# Substitutions at a nanobody–globin interface

The target is a globin from Campylobacterota: MPMDITPVKKGEKVHFHNPAIEFFEAVGGEDGMRELMYNFYDKIYESDIAHFFPQDEDEFHKIKVKNTKFFIQICGGPKVYEDEAKGMDLNEYMIRVHDDFSITEKSRIEWLGTMREALEELENVNKKLIEDFWDYLENFSKLTVNTFSDGSTYYAAYTQAAED

The starting nanobody, numbered sequentially rather than by an antibody scheme: EVQLLESGGGLVQPGGSLRLSCAASGFIFEERGMSWVRQAPGKGPEWVSGIISFNGETYYAASVKGRFTISRDNSKNTLYLQMNSLRAEDTAVYYCARGIPFSGSNYFVPRGQGTLVTVSS

Modelled complex:
């Protein structure tokens, strides 16, 4: 399956593994991840979903920097997000920070679509590694969706037990 | 039922200060991020500032950054907005809201009457 999107269901159990370190290495380590993520967030800033992010450039840049550190570490790179997570599991921390935002399946689809565009621009990166990273994003992002079309809400919980 | 009661507005000269309060009830306040949204006469809602429940991080619109400070007291179920260096363009009805709708207009439905801030010389 290339970079497809499966619709999220409220309360569904989600299984995923963190991305392989080989992806981090293939994109060029920290510098490559930063280039990928900054390209992605530049696309977000000009997209239909920009309104889900801070409108002020400095505030938006803070998000860009912090989330790039998350992706560096979650892929197995240096522990540059450790202080932000304050001893929590990185996936759990990232899910919890989304609780205060209204994240819908529509916004998830747009976010993933924008990331797919950025990933498709990568040159000389093994396609299987890109698909592994996508599989992580596509599944993990389901846990951030908390606002549903029937007007209801659901806030996913993530623990080590729920992971496996 | 969710209730958000804004107070602290008034008439103030340019350069002056005001502190707004929002008393919240009907939900677990400490588990929800909160925002201030304002609406000037003849304009749509504008998100002003927000505060994350989980980590306390704050965000500001470019128009108020450096002049306004959002804060909360979970023991009193109260959200605050300290407004300094007020300008004529800050004149608006101010509302508090659950959540952080950075663009203001997409998710905002007034729950209270708001509090009027008028900045006039």
């Amino acid at each position: 399956m290339p970079m497809d999107i499966t619709p999220v269901k409220k309360g569904e159990k989600v299984h995923f593994h963190n991305p392989a370190i080989e992806f981090f290495e293939a994109v060029g380590g920290e510098d490559g991840m930063r280039e990928l993520m900054y390209n992605f967030y530049d696309k977000i800033y000009e997209s239909d979903i920009a309104h889900f992010f801070p409108q002020d450039e400095d505030e938006f840049h803070k998000i860009k920097v912090k989330n790039t550190k998350f992706f560096i570490q979650i892929c197995g790179g240096p522990k540059v997000y450790e202080d932000e997570a304050k001893g929590m599991d990185l996936n759990e921390y990232m899910i919890r920070v989304h609780d205060d935002f209204s994240i819908t399946e529509k916004s998830r689809i747009e976010w993933l679509g924008t990331m797919r565009e950025a990933l498709e621009e990568l040159e000389n990166v093994n396609k299987k590694l890109i698909e592994d990273f996508w599989d992580y994003l596509e599944n993990f992002s389901k846990l951030t969706v908390n606002t549903f079309s029937d007007g209801s809400t659901y806030y996913a919980a993530y623990t080590q037990a729920a992971e496996d | 039922e969710v209730q958000l009661l804004e107070s602290g507005g008034g008439l103030v000269q340019p350069g002056g200060s005001l502190r707004l309060s929002c008393a919240a009830s009907g939900f677990i306040f400490e588990e929800r991020g909160m925002s201030w949204v304002r609406q000037a006469p003849g304009k749509g809602p504008e998100w002003v500032s927000g505060i994350i429940s989980f980590n306390g991080e704050t965000y500001y619109a470019a128009s108020v950054k450096g002049r306004f400070t959002i804060s909360r007291d979970n023991s009193k179920n109260t959200l605050y907005l300290q407004m300094n260096s007020l300008r004529a363009e800050d004149t608006a009805v101010y509302y508090c809201a659950r959540g952080i709708p950075f663009s203001g207009s997409n998710y905002f439905v007034p729950r209270g009457q708001g509090t009027l801030v008028t900045v006039s010389s």

Every structure and change in binding here is a computed prediction, not a measurement.

## The aromatic contacts and the region around target D100

The first mutant combines G33K, F54L and F102L, and against the starting design, our initial reference, the predicted binding verdict is unfavorable. In the reference, binder G33 makes a backbone hydrogen bond to target D100. Binder F54 rests against target M88, Y93, R96 and V97, while binder F102 meets target F52, F53, P54 and F101. The mutant cannot be placed reliably, so its contacts are unknown. Lysine may crowd the hydrogen bond, or leucine may fit either patch poorly.

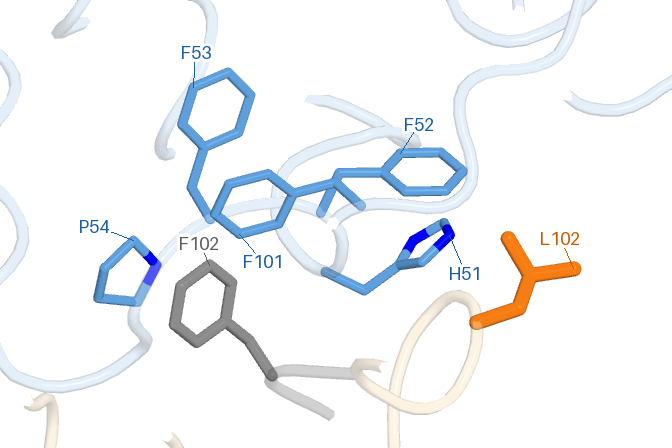
F102L overlaid on the reference pose near target F52, F53, P54 and F101, with the old side chain gray, the new one orange and target residues blue. Each close-up shows one of several predicted models, with close polar atoms joined by dashes; the text follows the consensus of the predictions, so the two can differ.

Per the model, binding after I52N, F102G and S103A moves downward from the reference. Binder I52 in CDR2 and F102 in CDR3 both originally touch target F101, and binder S103 lies against target H51. No dependable pose emerges, but a polar asparagine and a glycine would plausibly strip away much of the nonpolar cover on target F101.

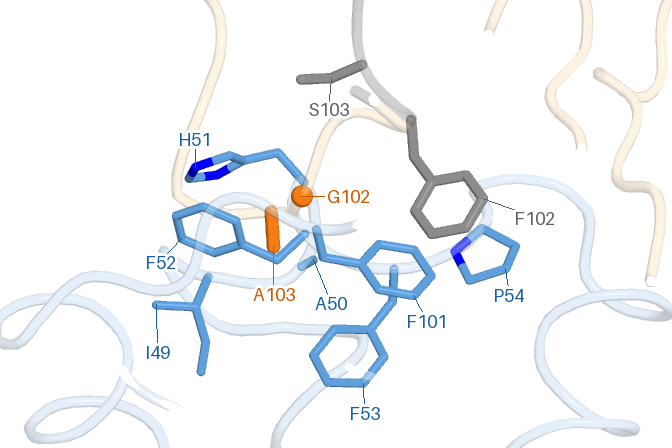
F102G and S103A overlaid on the reference pose, beside target H51, F52, F53, P54 and F101.

Predicted affinity following R32I and I100L decreases. In the reference, binder R32 only grazes target D99, D100 and Y155, whereas binder I100 pairs its backbone with that of target D100 and leans on target F101. The new arrangement is uncertain. Losing a positive charge near two aspartates could matter, as could moving the branch point of a closely fitted side chain.

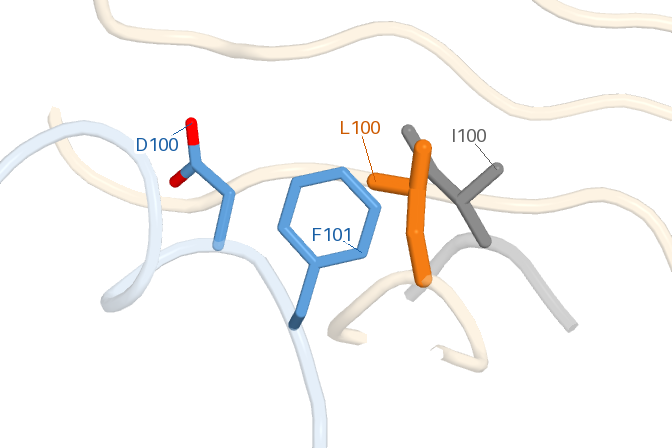
I100L with target D100 and F101.

Seemingly, the mutant with G33K and Y107N has a lower computed affinity than the reference. Binder Y107 starts against target F52 and S102, a surface that asparagine would cover less fully, though the model settles on no clear pose. G33K is again a suspect, since glycine lets a backbone approach its partner where a long side chain may not fit.

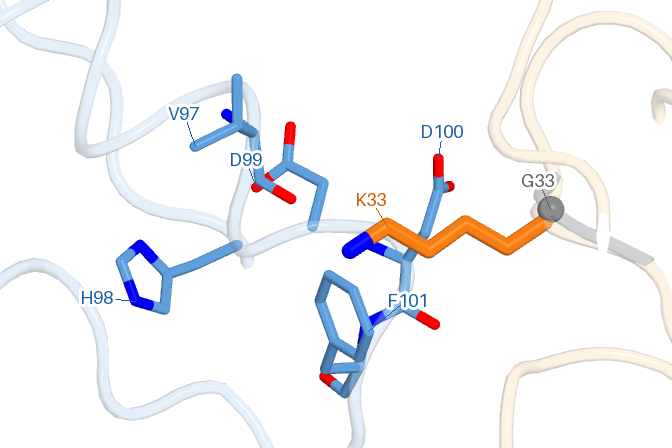
G33K overlaid on the reference pose, beside target V97 through F101.

When F54L, F102N and Y107I are introduced, modelled binding is weakened. Three aromatic rings that touch the target disappear together, and their replacements cannot be located with confidence. A small polar asparagine looks poorly suited to the target phenylalanines around binder position 102, but its share of the loss cannot be separated.

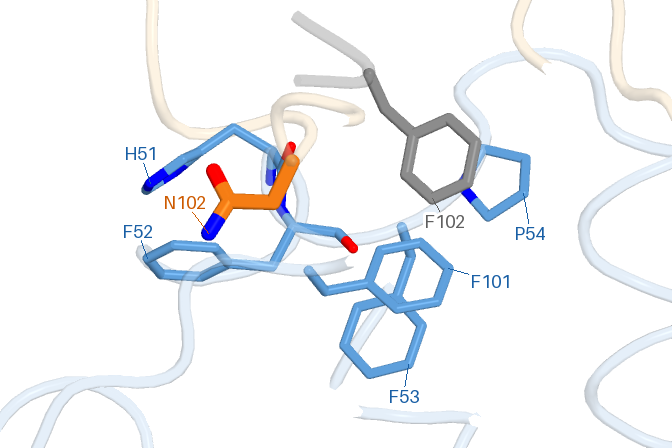
F102N overlaid on the reference pose, among target F52, F53, P54 and F101.

For G33K with F102L, the predicted verdict is unfavorable. This is the first mutant with binder F54 left intact, so a loss does not require F54L. With no trustworthy pose, crowding at target D100 and lost aromatic packing both remain possible. The starting design is still the reference.

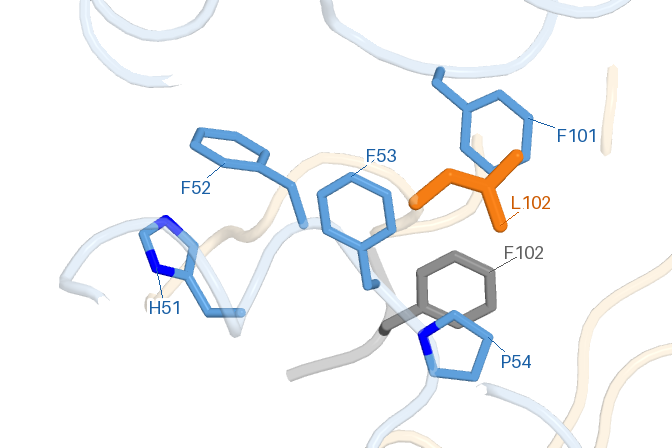
F102L overlaid on the reference pose, near target H51 through P54 and F101.

## CDR2 and its neighboring loops

Per the model, binding after E30S, F54I and S103D moves sharply upward. Binder position 30 has no stable target contact before or after. Binder I54 touches the same target M88, Y93, R96 and V97 as the phenylalanine did, and binder D103 keeps the contact with target H51. Elsewhere, the binder's framework residue Y60 gains a backbone hydrogen bond to target E59.

Such similar contacts do not readily explain so large a gain. Isoleucine may fit its patch more snugly, or aspartate may complement the histidine. Position 54 evidently needs no ring, which cautions against blaming the earlier F54L losses on that alone. All three substitutions carry forward into the new reference.

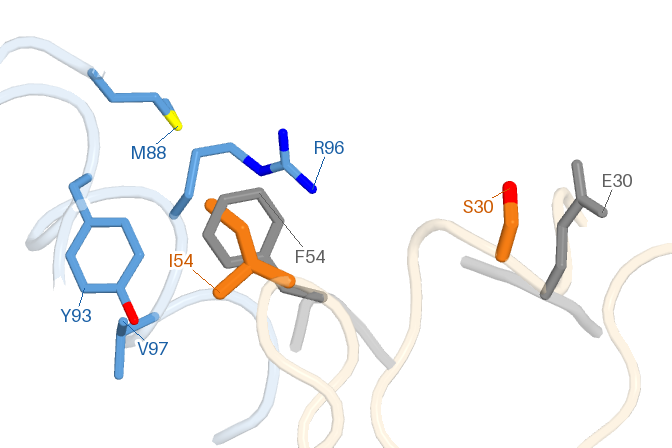
F54I and E30S, with target M88, Y93, R96 and V97.

Expected affinity following I52R, S53E and N55Y decreases greatly. In the reference, binder I52 covers target F101, binder S53 holds target D100 through both backbone and side-chain hydrogen bonds, and binder N55 bonds to target Y93. The mutant's placement is unresolved. All three replacements are larger, and glutamate would bring a negative charge to an aspartate that previously met a hydroxyl.

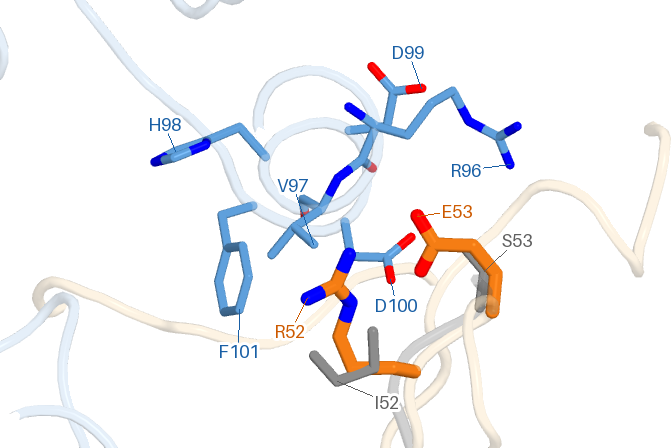
I52R and S53E overlaid on the reference pose, along target R96 through F101.

The mutant with G33K and I52E seems, by prediction, to have far lower affinity than the reference. The original residues contact target D100 and F101, respectively, and no reliable pose shows what replaces those contacts. Asparagine, arginine and glutamate at binder position 52 have now all accompanied losses. This suggests a need for a nonpolar side chain, although none is tested alone.

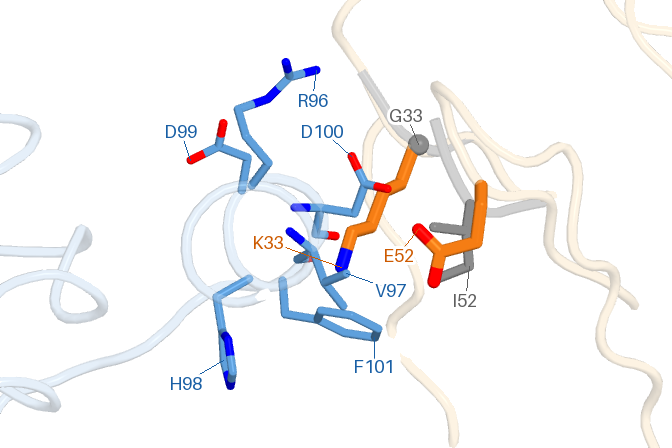
I52E and G33K overlaid on the reference pose, along target R96 through F101.

When N55L and G99I enter the reference, predicted binding is greatly weakened. Leucine cannot reproduce the side-chain hydrogen bonding of binder N55, whose partner is target Y93. Binder G99 only brushes target D100, but isoleucine there could crowd it or reshape CDR3. Both explanations are inferences, since the mutant's pose is uncertain.

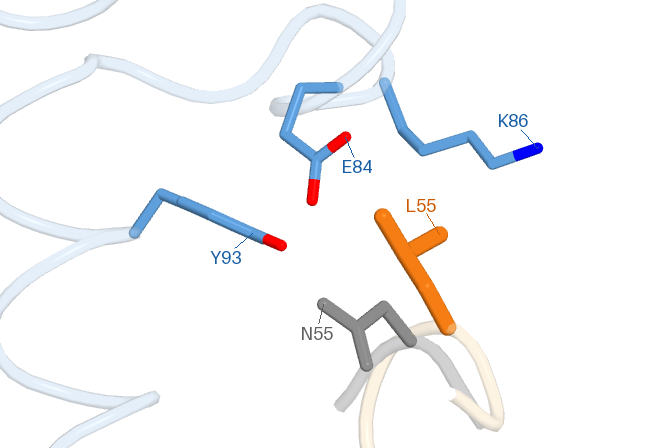
N55L with target E84, K86 and Y93.

## The charged rim and the flank of CDR3

Looking at R32Y, E57D and Y107K, the computed verdict is neutral, and the reference stays. Binder Y32 makes only glancing contact with target D100, much as arginine did. Binder D57 preserves the salt bridge to target K66 and remains near the like charge of target E84. Binder K107 gives up the tyrosine's contact with target F52 and finds no steady partner, suggesting that this contact is dispensable.

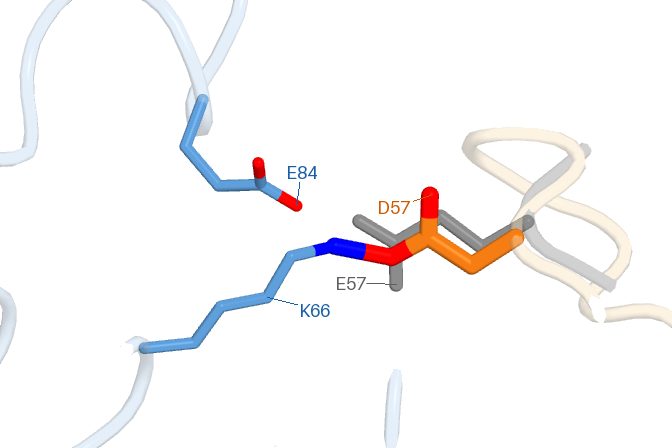
E57D with target K66 and E84.

Per the model, binding after R32K and E57D moves upward. Binder K32 forms a salt bridge with target D99, which arginine only skimmed, while binder D57 keeps the same charged neighbors as glutamate. The new bridge is the likelier explanation, especially as E57D also appears in the preceding neutral mutant, but neither substitution is isolated. Both join the reference.

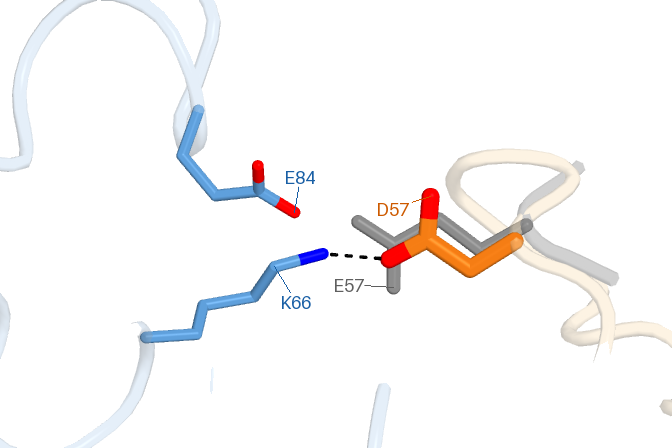
E57D beside target K66 and E84.

Predicted affinity following N106D, Y107K and F108S increases. Binder position 106 goes from no stable contact to a light touch on target S102, and position 108 has no steady partner either way. Binder Y107, which in this reference lies against target S102 and T104, loses those contacts as lysine. Meanwhile, binder F102 regains packing against target F52. The benefit may therefore be indirect, with a more polar flank letting CDR3 seat its phenylalanine better. This mutant becomes the reference.

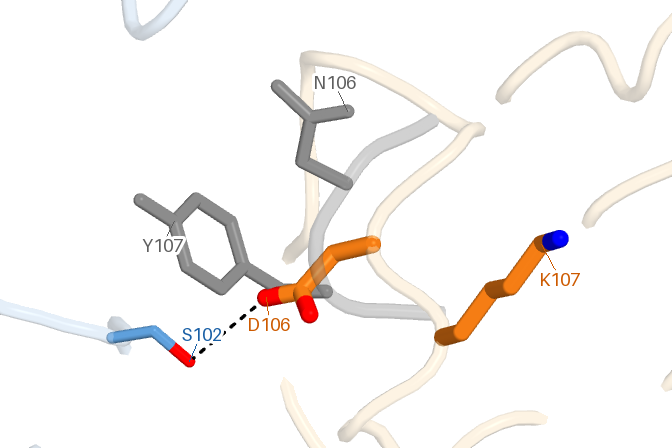
Y107K and N106D near target S102, with the previous binder overlaid on the new pose.

## Binder position 102 and CDR1

Seemingly, the mutant with K32R, D57E and F102Y has about the same predicted affinity as the reference, which is retained. Binder R32 loses the salt bridge to target D99, and binder E57 keeps the one to target K66. Binder Y102 meets the same target F52, F53, P54 and F101 as phenylalanine. Tyrosine thus appears tolerated. It may even offset the reversal of a previously helpful pair, or that pair may matter less in this background.

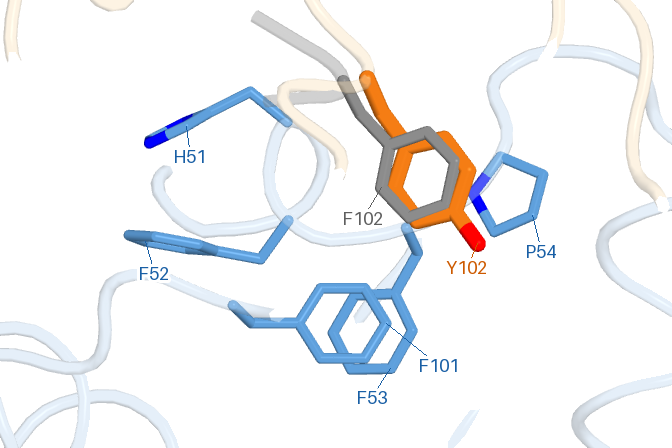
F102Y among target F52, F53, P54 and F101.

When G33R and F102H are introduced, modelled binding is severely weakened, and neither is kept. No convincing pose is found. Arginine, like lysine, may obstruct the close approach of binder position 33 to target D100. Histidine retains a ring at binder position 102, but a smaller, more polar one that may suit the target phenylalanines poorly.

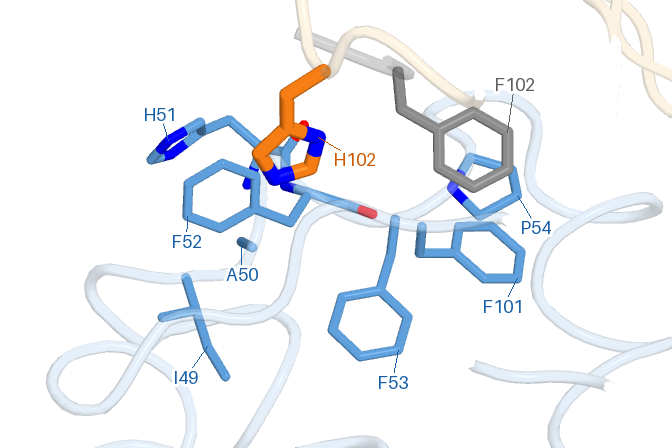
F102H overlaid on the reference pose, near target F52, F53, P54 and F101.

## The whole interface

The best design overall is the reference reached with N106D, Y107K and F108S, which also carries E30S, R32K, F54I, E57D and S103D. It is predicted to bind far better than the start, with a confidently modelled interface.

Its sequence is: EVQLLESGGGLVQPGGSLRLSCAASGFIFSEKGMSWVRQAPGKGPEWVSGIISINGDTYYAASVKGRFTISRDNSKNTLYLQMNSLRAEDTAVYYCARGIPFDGSDKSVPRGQGTLVTVSS

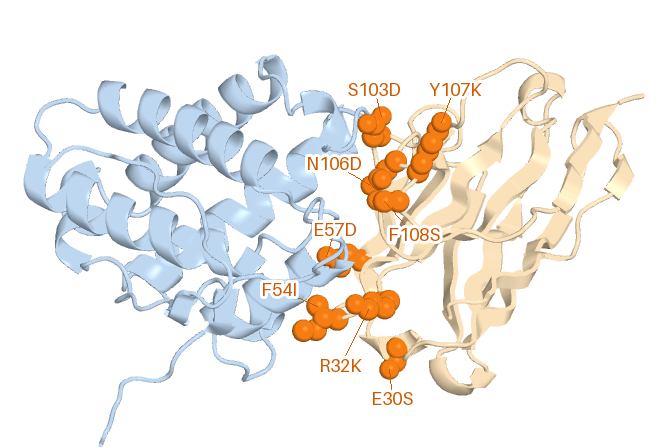
The final complex, with the target pale blue, the binder pale orange and side chains that differ from the start as orange spheres.

The predictions favor a binder that surrounds target D100 with hydrogen bonds from G33, S53 and I100, with nonpolar packing alongside. That means isoleucines at binder positions 52 and 100 against target F101, isoleucine at 54 against the patch around target Y93, and phenylalanine or perhaps tyrosine at 102. Binder Y59 adds packing against target P54 and I63, and binder D103 against target H51.

Around this core, they favor polar partners: binder N55 for target E84 and Y93, lysine at 32 for target D99, an acid at 57 for target K66, and framework K65 for target D56, D58 and E59. Binder positions 106 to 108 can be polar and need little direct contact.

They disfavor bulky residues at binder positions 33 and 99, polar or charged ones at 52, an acid at 53, leucine or tyrosine at 55, and smaller side chains at 102. Even the conservative I100L accompanies a loss. Each of these warnings comes from combined substitutions, so the recurring ones, at positions 33, 52 and 102, deserve the most weight.